Designing a minibinder against an RNA polymerase sigma-70 ECF-like HTH domain-containing protein from Nitrosopumilales

Target sequence: MKEKQTLVELKTIVNLQIPEYDKLLTDLPNQDKIKFRRDIVNRLRISGYRNKEIAEKIGCSLRTVEKDLQIIRERSKKWYTDESIKDYCESIQDFIIFYDNAIEDLQILYQETTEIKEKLEILNKITEFRNSKLELYSKTKSVKNFIEELQE

Starting binder sequence: SVKFIIKKITQRVKSRQKKQLKKKLEKQIEELKEASGDDSDDDDVDEPVSFLKLIFADVFEVITS

Backbone model:
């Protein structure tokens, strides 16, 4: 859809500096432009940028960023509950279980394998999955803190 | 071969995680629409759905990498 393609382009612009942001906004209705700006503001805030840095990247005033974040916070208070945070955390545990089951299968394969080169391939994959688990734990903590901040 | 087995295990993990992420995201979006209650309209709901997609995007990147 147009909106999904535009969001991908805005994410690319944010990562590569924002020379094309104004071009994307030229043909959009004002309300759609405001929705896209708020999505980018929120994405940059979640990524850890300070409000002044967000304003510089988007090319708008600091007041606009602060107002966008206030509106996002007020609207999010209507949508989030403790149950939503709990369900998100439980979803991450399911993903970790899938990694754990795969690691167990690879450990069995490792013990059944005799060739050193193949054993190294198995160990590399186990390490890859363990690193993915650690990254999920790290992101879960960051997202949970962010959601709780919105609720306060 | 070991390589083929590793590939099958990896494909299975990615498929299960992607399916589960889609299911969980859809469930959370539905719950947010229900919580919006009396004062929601279609335009207001679209912004919370986009916000949820942004929160889950970092998780999606991990499970698809």
């Amino acid at each position: 859809m147009k909106e999904k393609q535009t969001l991908v382009e805005l994410k690319t612009i944010v990562n590569l500096q924002i020379p094309e942001y104004d071009k994307l906004l030229t043909d959009l209705p004002n309300q759609d432009k405001i929705k896209f700006r708020r999505d980018i503001v929120n994405r940059l805030r979640i990524s850890g940028y300070r409000n002044k840095e967000i304003a510089e990247k988007i090319g708008c005033s600091l007041r606009t960023v602060e107002k966008d974040l206030q509106i996002i916070r007020e609207r999010s208070k209507k949508w989030y509950t403790d149950e939503s945070i709990k369900d998100y955390c439980e979803s991450i545990q399911d993903f970790i279980i899938f990694y754990d089951n795969a690691i167990e299968d690879l450990q069995i394969l490792y013990q059944e394998t005799t060739e050193i080169k193949e054993k190294l391939e198995i160990l590399n994959k186990i390490t890859e999955f363990r690193n993915s688990k650690l990254e999920l734990y790290s992101k879960t903590k960051s997202v949970k803190n962010f959601i709780e901040e919105l609720q306060e | 071969s070991v390589k083929f087995i590793i590939k099958k295990i990896t494909q299975r993990v990615k498929s299960r995680q992607k399916k589960q992420l889609k299911k969980k995201l859809e469930k959370q979006i539905e719950e947010l629409k229900e919580a919006s209650g009396d004062d929601s309209d279609d335009d207001d709901v679209d912004e919370p759905v986009s916000f949820l997609k942004l929160i889950f995007a970092d998780v999606f990147e991990v499970i698809t990498s």

All structures and changes in binding described here are computational predictions rather than measurements.

What does the mutation Q17E do to the starting binder? Result: predicted affinity decreases sharply, and the parent sequence is kept. Gln17, in the binder's first helix, lies against target Phe95, Phe98 and Tyr99 and hydrogen bonds to the Phe95 backbone. The variant has no reliable placement. Glutamate probably fails here because it buries a charge among aromatic rings and lacks the amide hydrogen-bond donor.

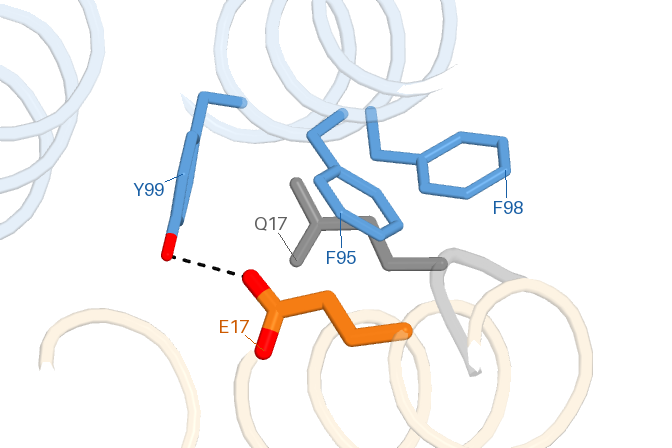
Q17E beside target Phe95, Phe98 and Tyr99, with the old side chain gray, the new one orange and target residues blue. In every panel, a dashed line is a polar contact in that particular model; some don't hold up in repeat predictions, and the text doesn't count them.

How does K24F fare, further along that helix? Result: it scores above the parent sequence and replaces it. Lysine touched target Ser91, whereas phenylalanine rests on Asp87 and Tyr88. The ring may cover this surface better, but the binder also shifts, and its Gln20 gains a hydrogen bond to target Ser91.

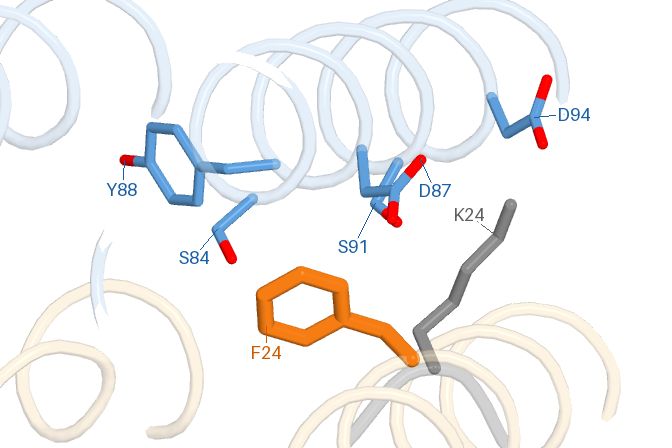
K24F with target Asp87, Tyr88 and Ser91.

What about Q20F+D58E? Result: this design ranks lower and is dropped. Phe20 reaches target Asp94, Phe95 and Phe98 but gives up glutamine's hydrogen bonds to Ser91 and Asp94. Binder position 58, in the second helix, touches target Lys139 either way. The pose moves, and neither mutation can be blamed alone.

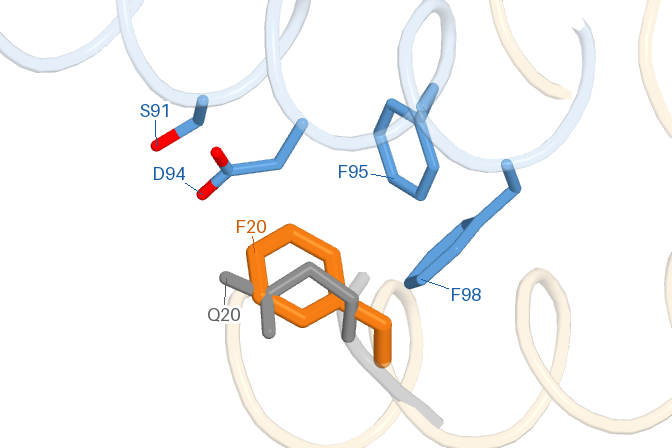
Q20F with target Ser91, Asp94, Phe95 and Phe98, the old binder superposed on the new pose.

Where does Q28E+D43E land? Result: below the parent sequence, which stays. Binder Gln28 touched target Trp79 and hydrogen bonded to Ser84 and Asp87; glutamate instead brings a negative charge near Asp87. Binder Glu43 loses the salt bridge that aspartate made with target Lys35. Either change could be costly.

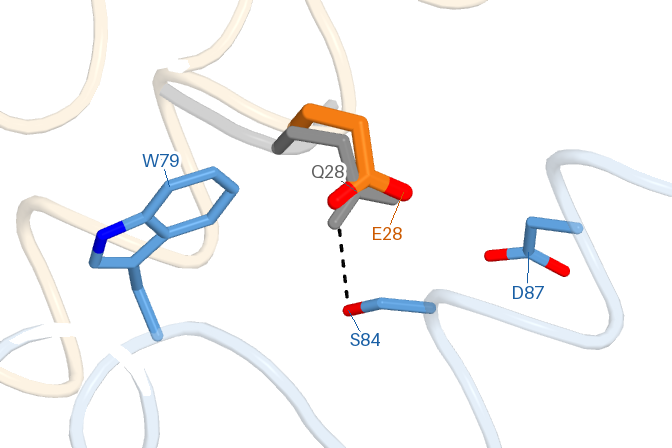
Q28E with target Trp79, Ser84 and Asp87.

What happens with Q20M+K27H? Result: predicted affinity is much lower, and the pair is discarded. Binder Gln20 had hydrogen bonded to target Ser91 and Asp94, and binder Lys27 had a salt bridge to target Asp87. Methionine and a mostly neutral histidine are unlikely to keep these, but the variant's position is too uncertain to establish a cause.

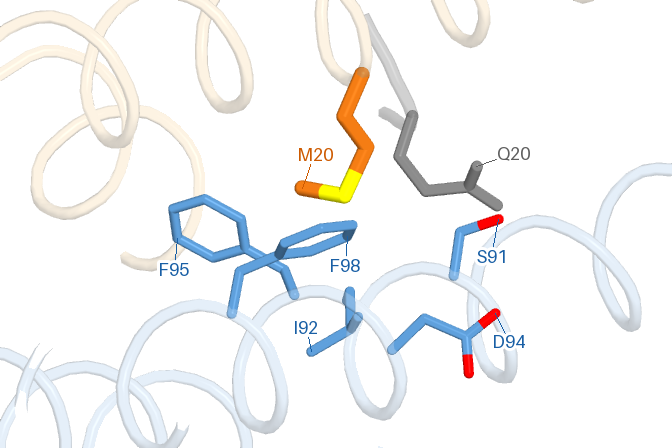
Q20M with target Ser91, Asp94 and Phe95.

And K27L+L52W? Result: predicted affinity increases, and both mutations are carried forward. Leu27 still touches target Asp87, without the salt bridge. In the second helix, Leu52 touched target Trp79, while tryptophan spans Tyr80, Ser84 and Tyr88. A broad ring plausibly suits this aromatic patch, though the paired mutation and a shifted pose leave the credit unassigned.

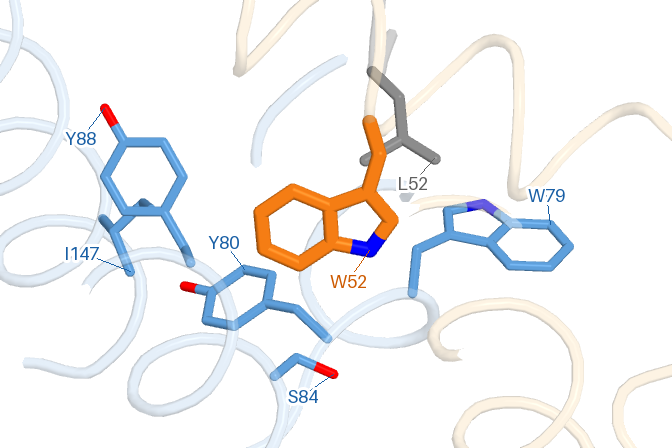
L52W with target Trp79, Tyr80, Ser84 and Tyr88.

How does R12K+E61L compare? Result: it scores level with the parent sequence and is not adopted. Binder Arg12 had a salt bridge to target Asp105, and binder Glu61 touched target Thr12. Neither replacement keeps a lasting contact, suggesting that these interactions contribute little.

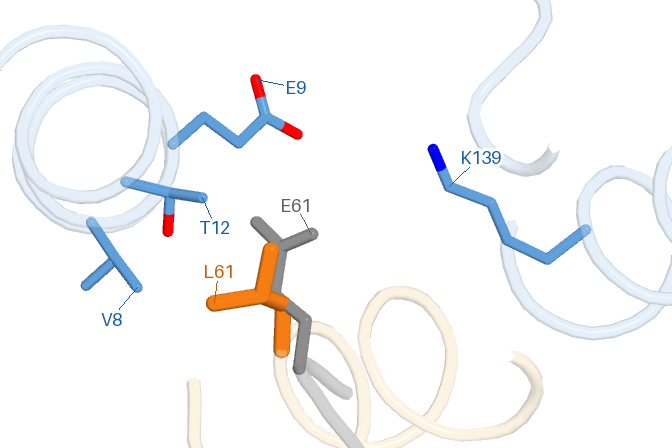
E61L with target Val8, Glu9, Thr12 and Lys139.

What does R16K do? Result: predicted affinity is essentially unchanged, so arginine stays. Both side chains lie against target Phe98, where a long, positively charged chain of either kind seems to serve.

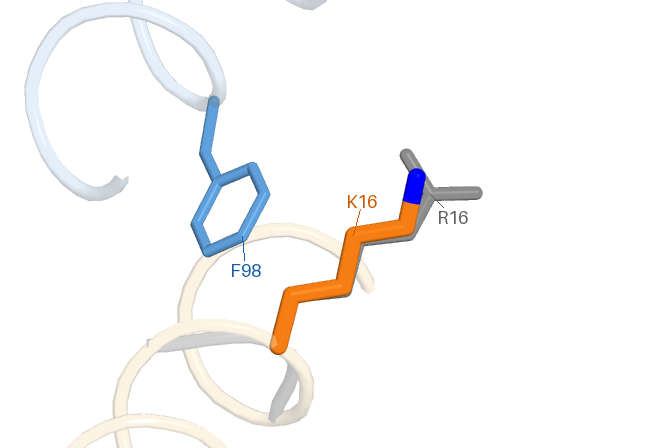
R16K with target Phe98.

What follows from L54N, in the second helix? Result: the mutation is computed to be favorable and joins the parent sequence. Leucine lay against target Asp39 and Arg43; asparagine keeps the Arg43 contact, and binder Phe51 gains one with target Leu150. A compact polar amide likely suits these charged neighbors better than a hydrocarbon does.

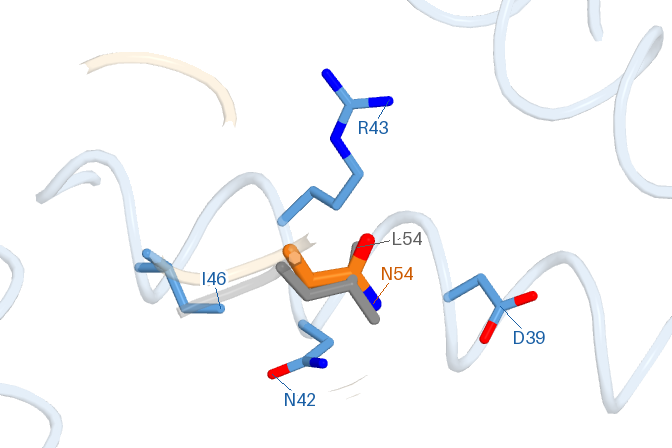
L54N with target Asp39, Asn42, Arg43 and Ile46.

What becomes of T10M+V59F? Result: the design ranks far lower and is set aside, with no dependable binding arrangement. Binder Thr10 had hydrogen bonded to target Lys125 and touched Phe129, while binder Val59 nestled among target Ile92, Phe95 and Leu136. Methionine removes the hydroxyl, and phenylalanine may overfill the valine's site; either could be responsible.

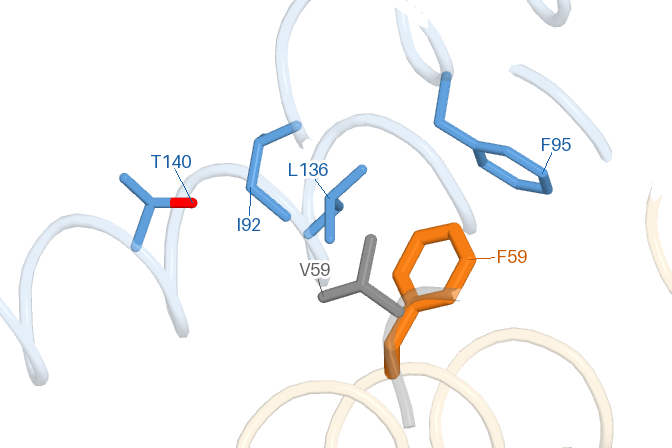
V59F with target Ile92, Phe95, Leu136 and Thr140.

How about V2K+F56N? Result: predicted affinity falls steeply, and the parent sequence stands. Binder Val2 sat against target Glu118 and Ile122, and binder Phe56 against target Tyr88 and Phe95. The variant cannot be placed with confidence. Both mutations make a nonpolar contact residue polar, which probably undermines the packing.

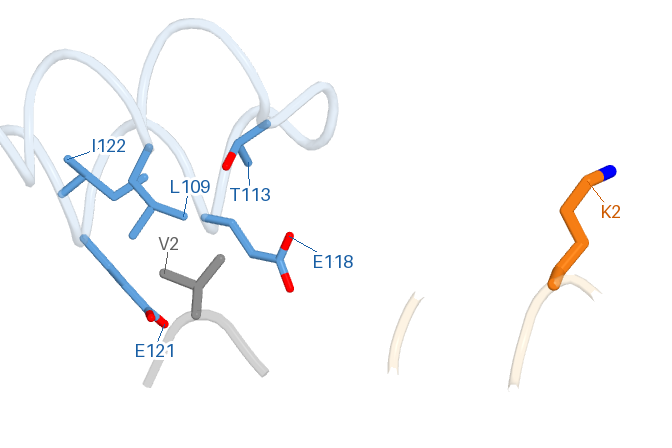
V2K with target Glu118, Glu121 and Ile122, the variant superposed on the earlier design's pose.

What is the effect of E31S? Result: the design ranks about the same and is not kept. Glutamate sat near the like charge of target Asp87, and serine makes no persistent contact. Any repulsion at this spot is apparently weak.

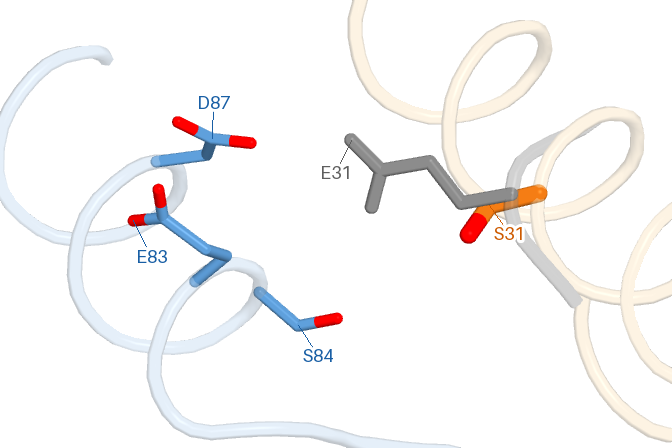
E31S with target Glu83, Ser84 and Asp87.

Where does A35K+P48A rank? Result: higher, making it the new parent sequence. Binder Ala35 had no regular partner, and lysine only grazes target Lys78, Tyr80 and Thr81. Binder position 48 touches target Trp79 as either proline or alanine. The contacts do not explain the gain, though alanine might steady the second helix.

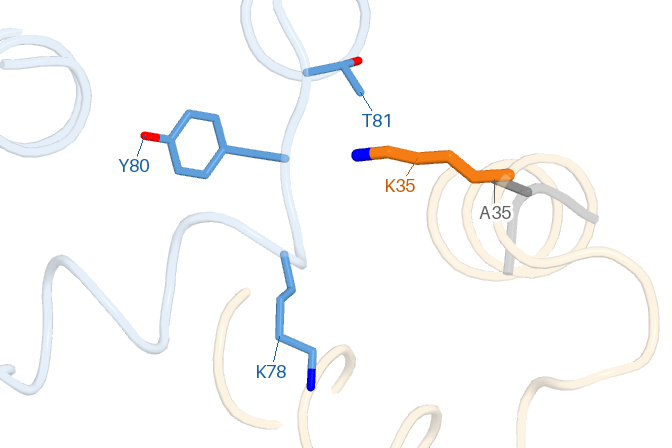
A35K with target Lys78, Tyr80 and Thr81.

What comes of Q20A+F24S? Result: predicted affinity hardly moves, and the parent sequence is retained. Ala20 keeps contact with target Phe95 but loses the hydrogen bond to Ser91. Ser24 gives up the ring's contacts with target Asp87 and Tyr88 and takes over that hydrogen bond. The exchange may compensate, and it shows that neither Gln20 nor Phe24 is indispensable.

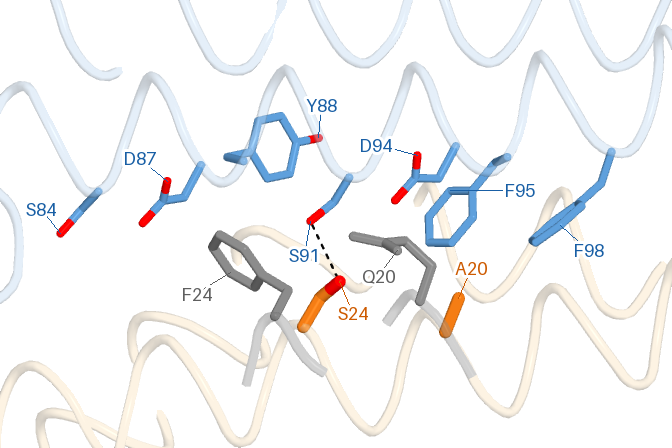
Q20A+F24S with target Asp87, Tyr88, Ser91 and Phe95.

How does K18L+F60Y score? Result: above the parent sequence, so both mutations are kept. Binder position 18 has no stable target contact before or after. Binder Phe60 had none either, but tyrosine meets target Leu16. That added contact may help, although an effect of Leu18 on the binder's own helix cannot be excluded.

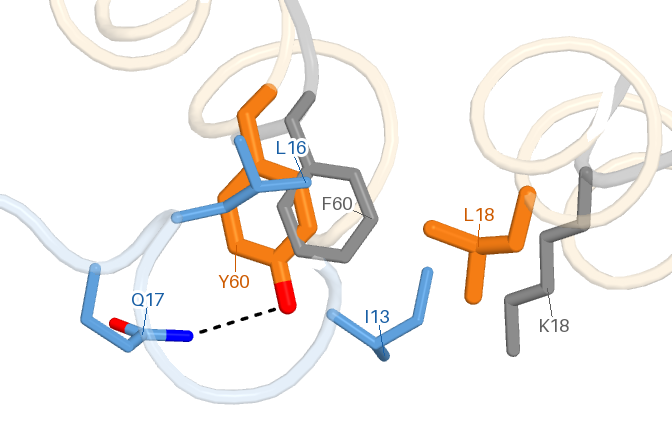
K18L+F60Y with target Ile13, Leu16 and Gln17.

What happens with S50A+F51L? Result: the pair is computed to be unfavorable and is left behind. Binder position 50 only brushes target Asp39 in both forms. Binder Phe51 lay against target Ser76, Trp79 and Tyr80; leucine loses Trp79, though its backbone hydrogen bonds to Tyr80. Reduced aromatic packing is a plausible cause, but it is not tested alone.

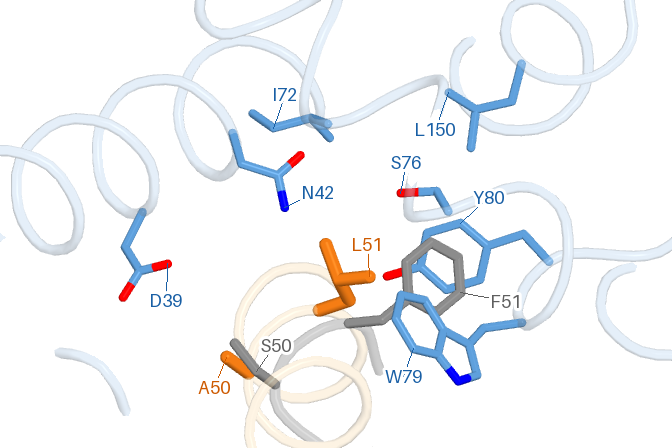
S50A+F51L with target Asp39, Ser76, Trp79 and Tyr80.

And D42E+N54Y? Result: this design scores far below the parent sequence and is rejected. Binder position 42 has no consistent target partner either way. Binder Asn54 by now hydrogen bonds to target Asp39 and Arg43 and touches Asn42; tyrosine trades these for contact with Ile46. As with leucine, a larger, less polar side chain seems to suit this site poorly, though D42E may contribute.

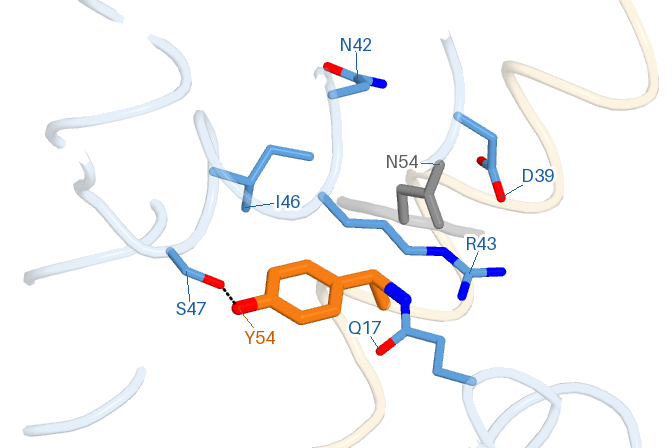
N54Y with target Asp39, Asn42, Arg43 and Ile46.

What does L32A+D44A change? Result: predicted affinity is about the same, and the parent sequence remains. Both binder residues touched target Trp79; Ala32 still does, while Ala44 only skims it. Their longer side chains seem dispensable, although new polar contacts with target Lys78 may mask a loss.

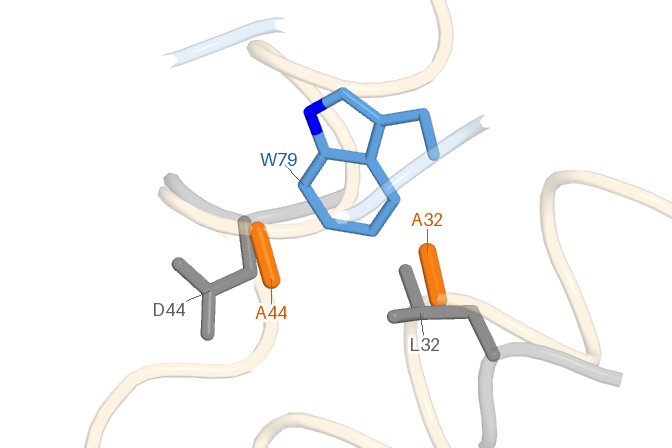
L32A+D44A with target Trp79.

How does K3R fare? Result: it ranks alongside the parent sequence and is not taken up. Lysine rests against target Glu121, while arginine makes only glancing contact. The charge is preserved, and the exact fit seems to matter little.

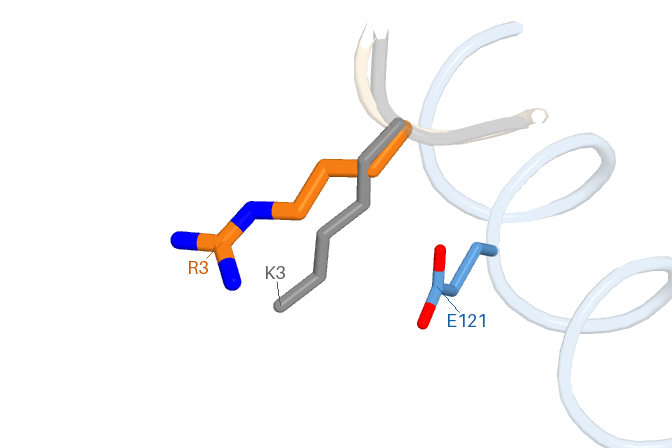
K3R with target Glu121.

The best design carries K18L+F24 in its first helix together with Leu27 and Lys35; in full, its mutations are K18L+K24F+K27L+A35K+P48A+L52W+L54N+F60Y. Its predicted affinity is much higher than that of the starting binder, and its interface is modelled with confidence.

Final binder sequence: SVKFIIKKITQRVKSRQLKQLKKFLELQIEELKEKSGDDSDDDDVDEAVSFWKNIFADVYEVITS

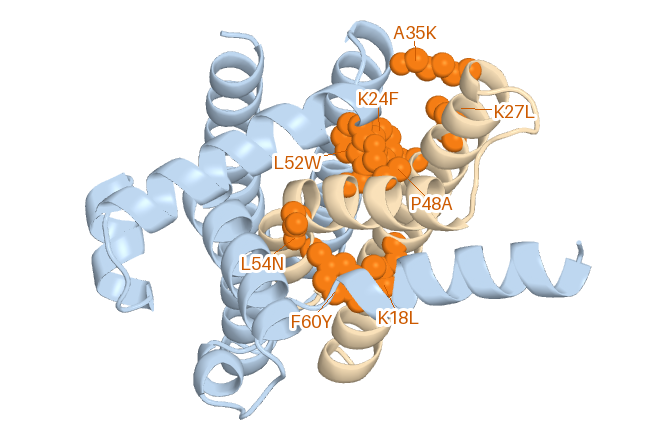
The final complex, with the target pale blue, the binder pale orange and side chains that differ from the start shown as orange spheres.

What, then, does this target want? In the binder's first helix, the predictions favor a nonpolar face, with Val2, Ile5, Ile6, Ile9 and Val13 running along target Ile122, Leu109, Leu106, Phe98 and Tyr99. Binder Thr10 hydrogen bonds to target Lys125, and position 17 prefers a neutral amide against target Phe95. Phenylalanine outranks lysine at binder position 24, although serine serves comparably when paired with Ala20.

In the second helix, the favored designs have aromatic Phe51, Trp52 and Phe56 against target Trp79, Tyr80 and Tyr88, and Tyr60 against target Leu16. Binder Ile55, Val59, Val62 and Ile63 supply aliphatic packing around target Ile92, Phe95, Leu136 and Val143. Position 54 favors a small polar residue beside target Asp39 and Arg43. Binder positions 3, 12, 16, 31, 32, 44 and 61 tolerate the substitutions tried.

The clearest thing to avoid is glutamate at binder position 17. On the weaker evidence of paired mutations, the predictions also disfavor polar residues at 2 and 56, added bulk at 10, 20, 54 and 59, a smaller side chain at 51, and a negative charge at 28, near target Asp87.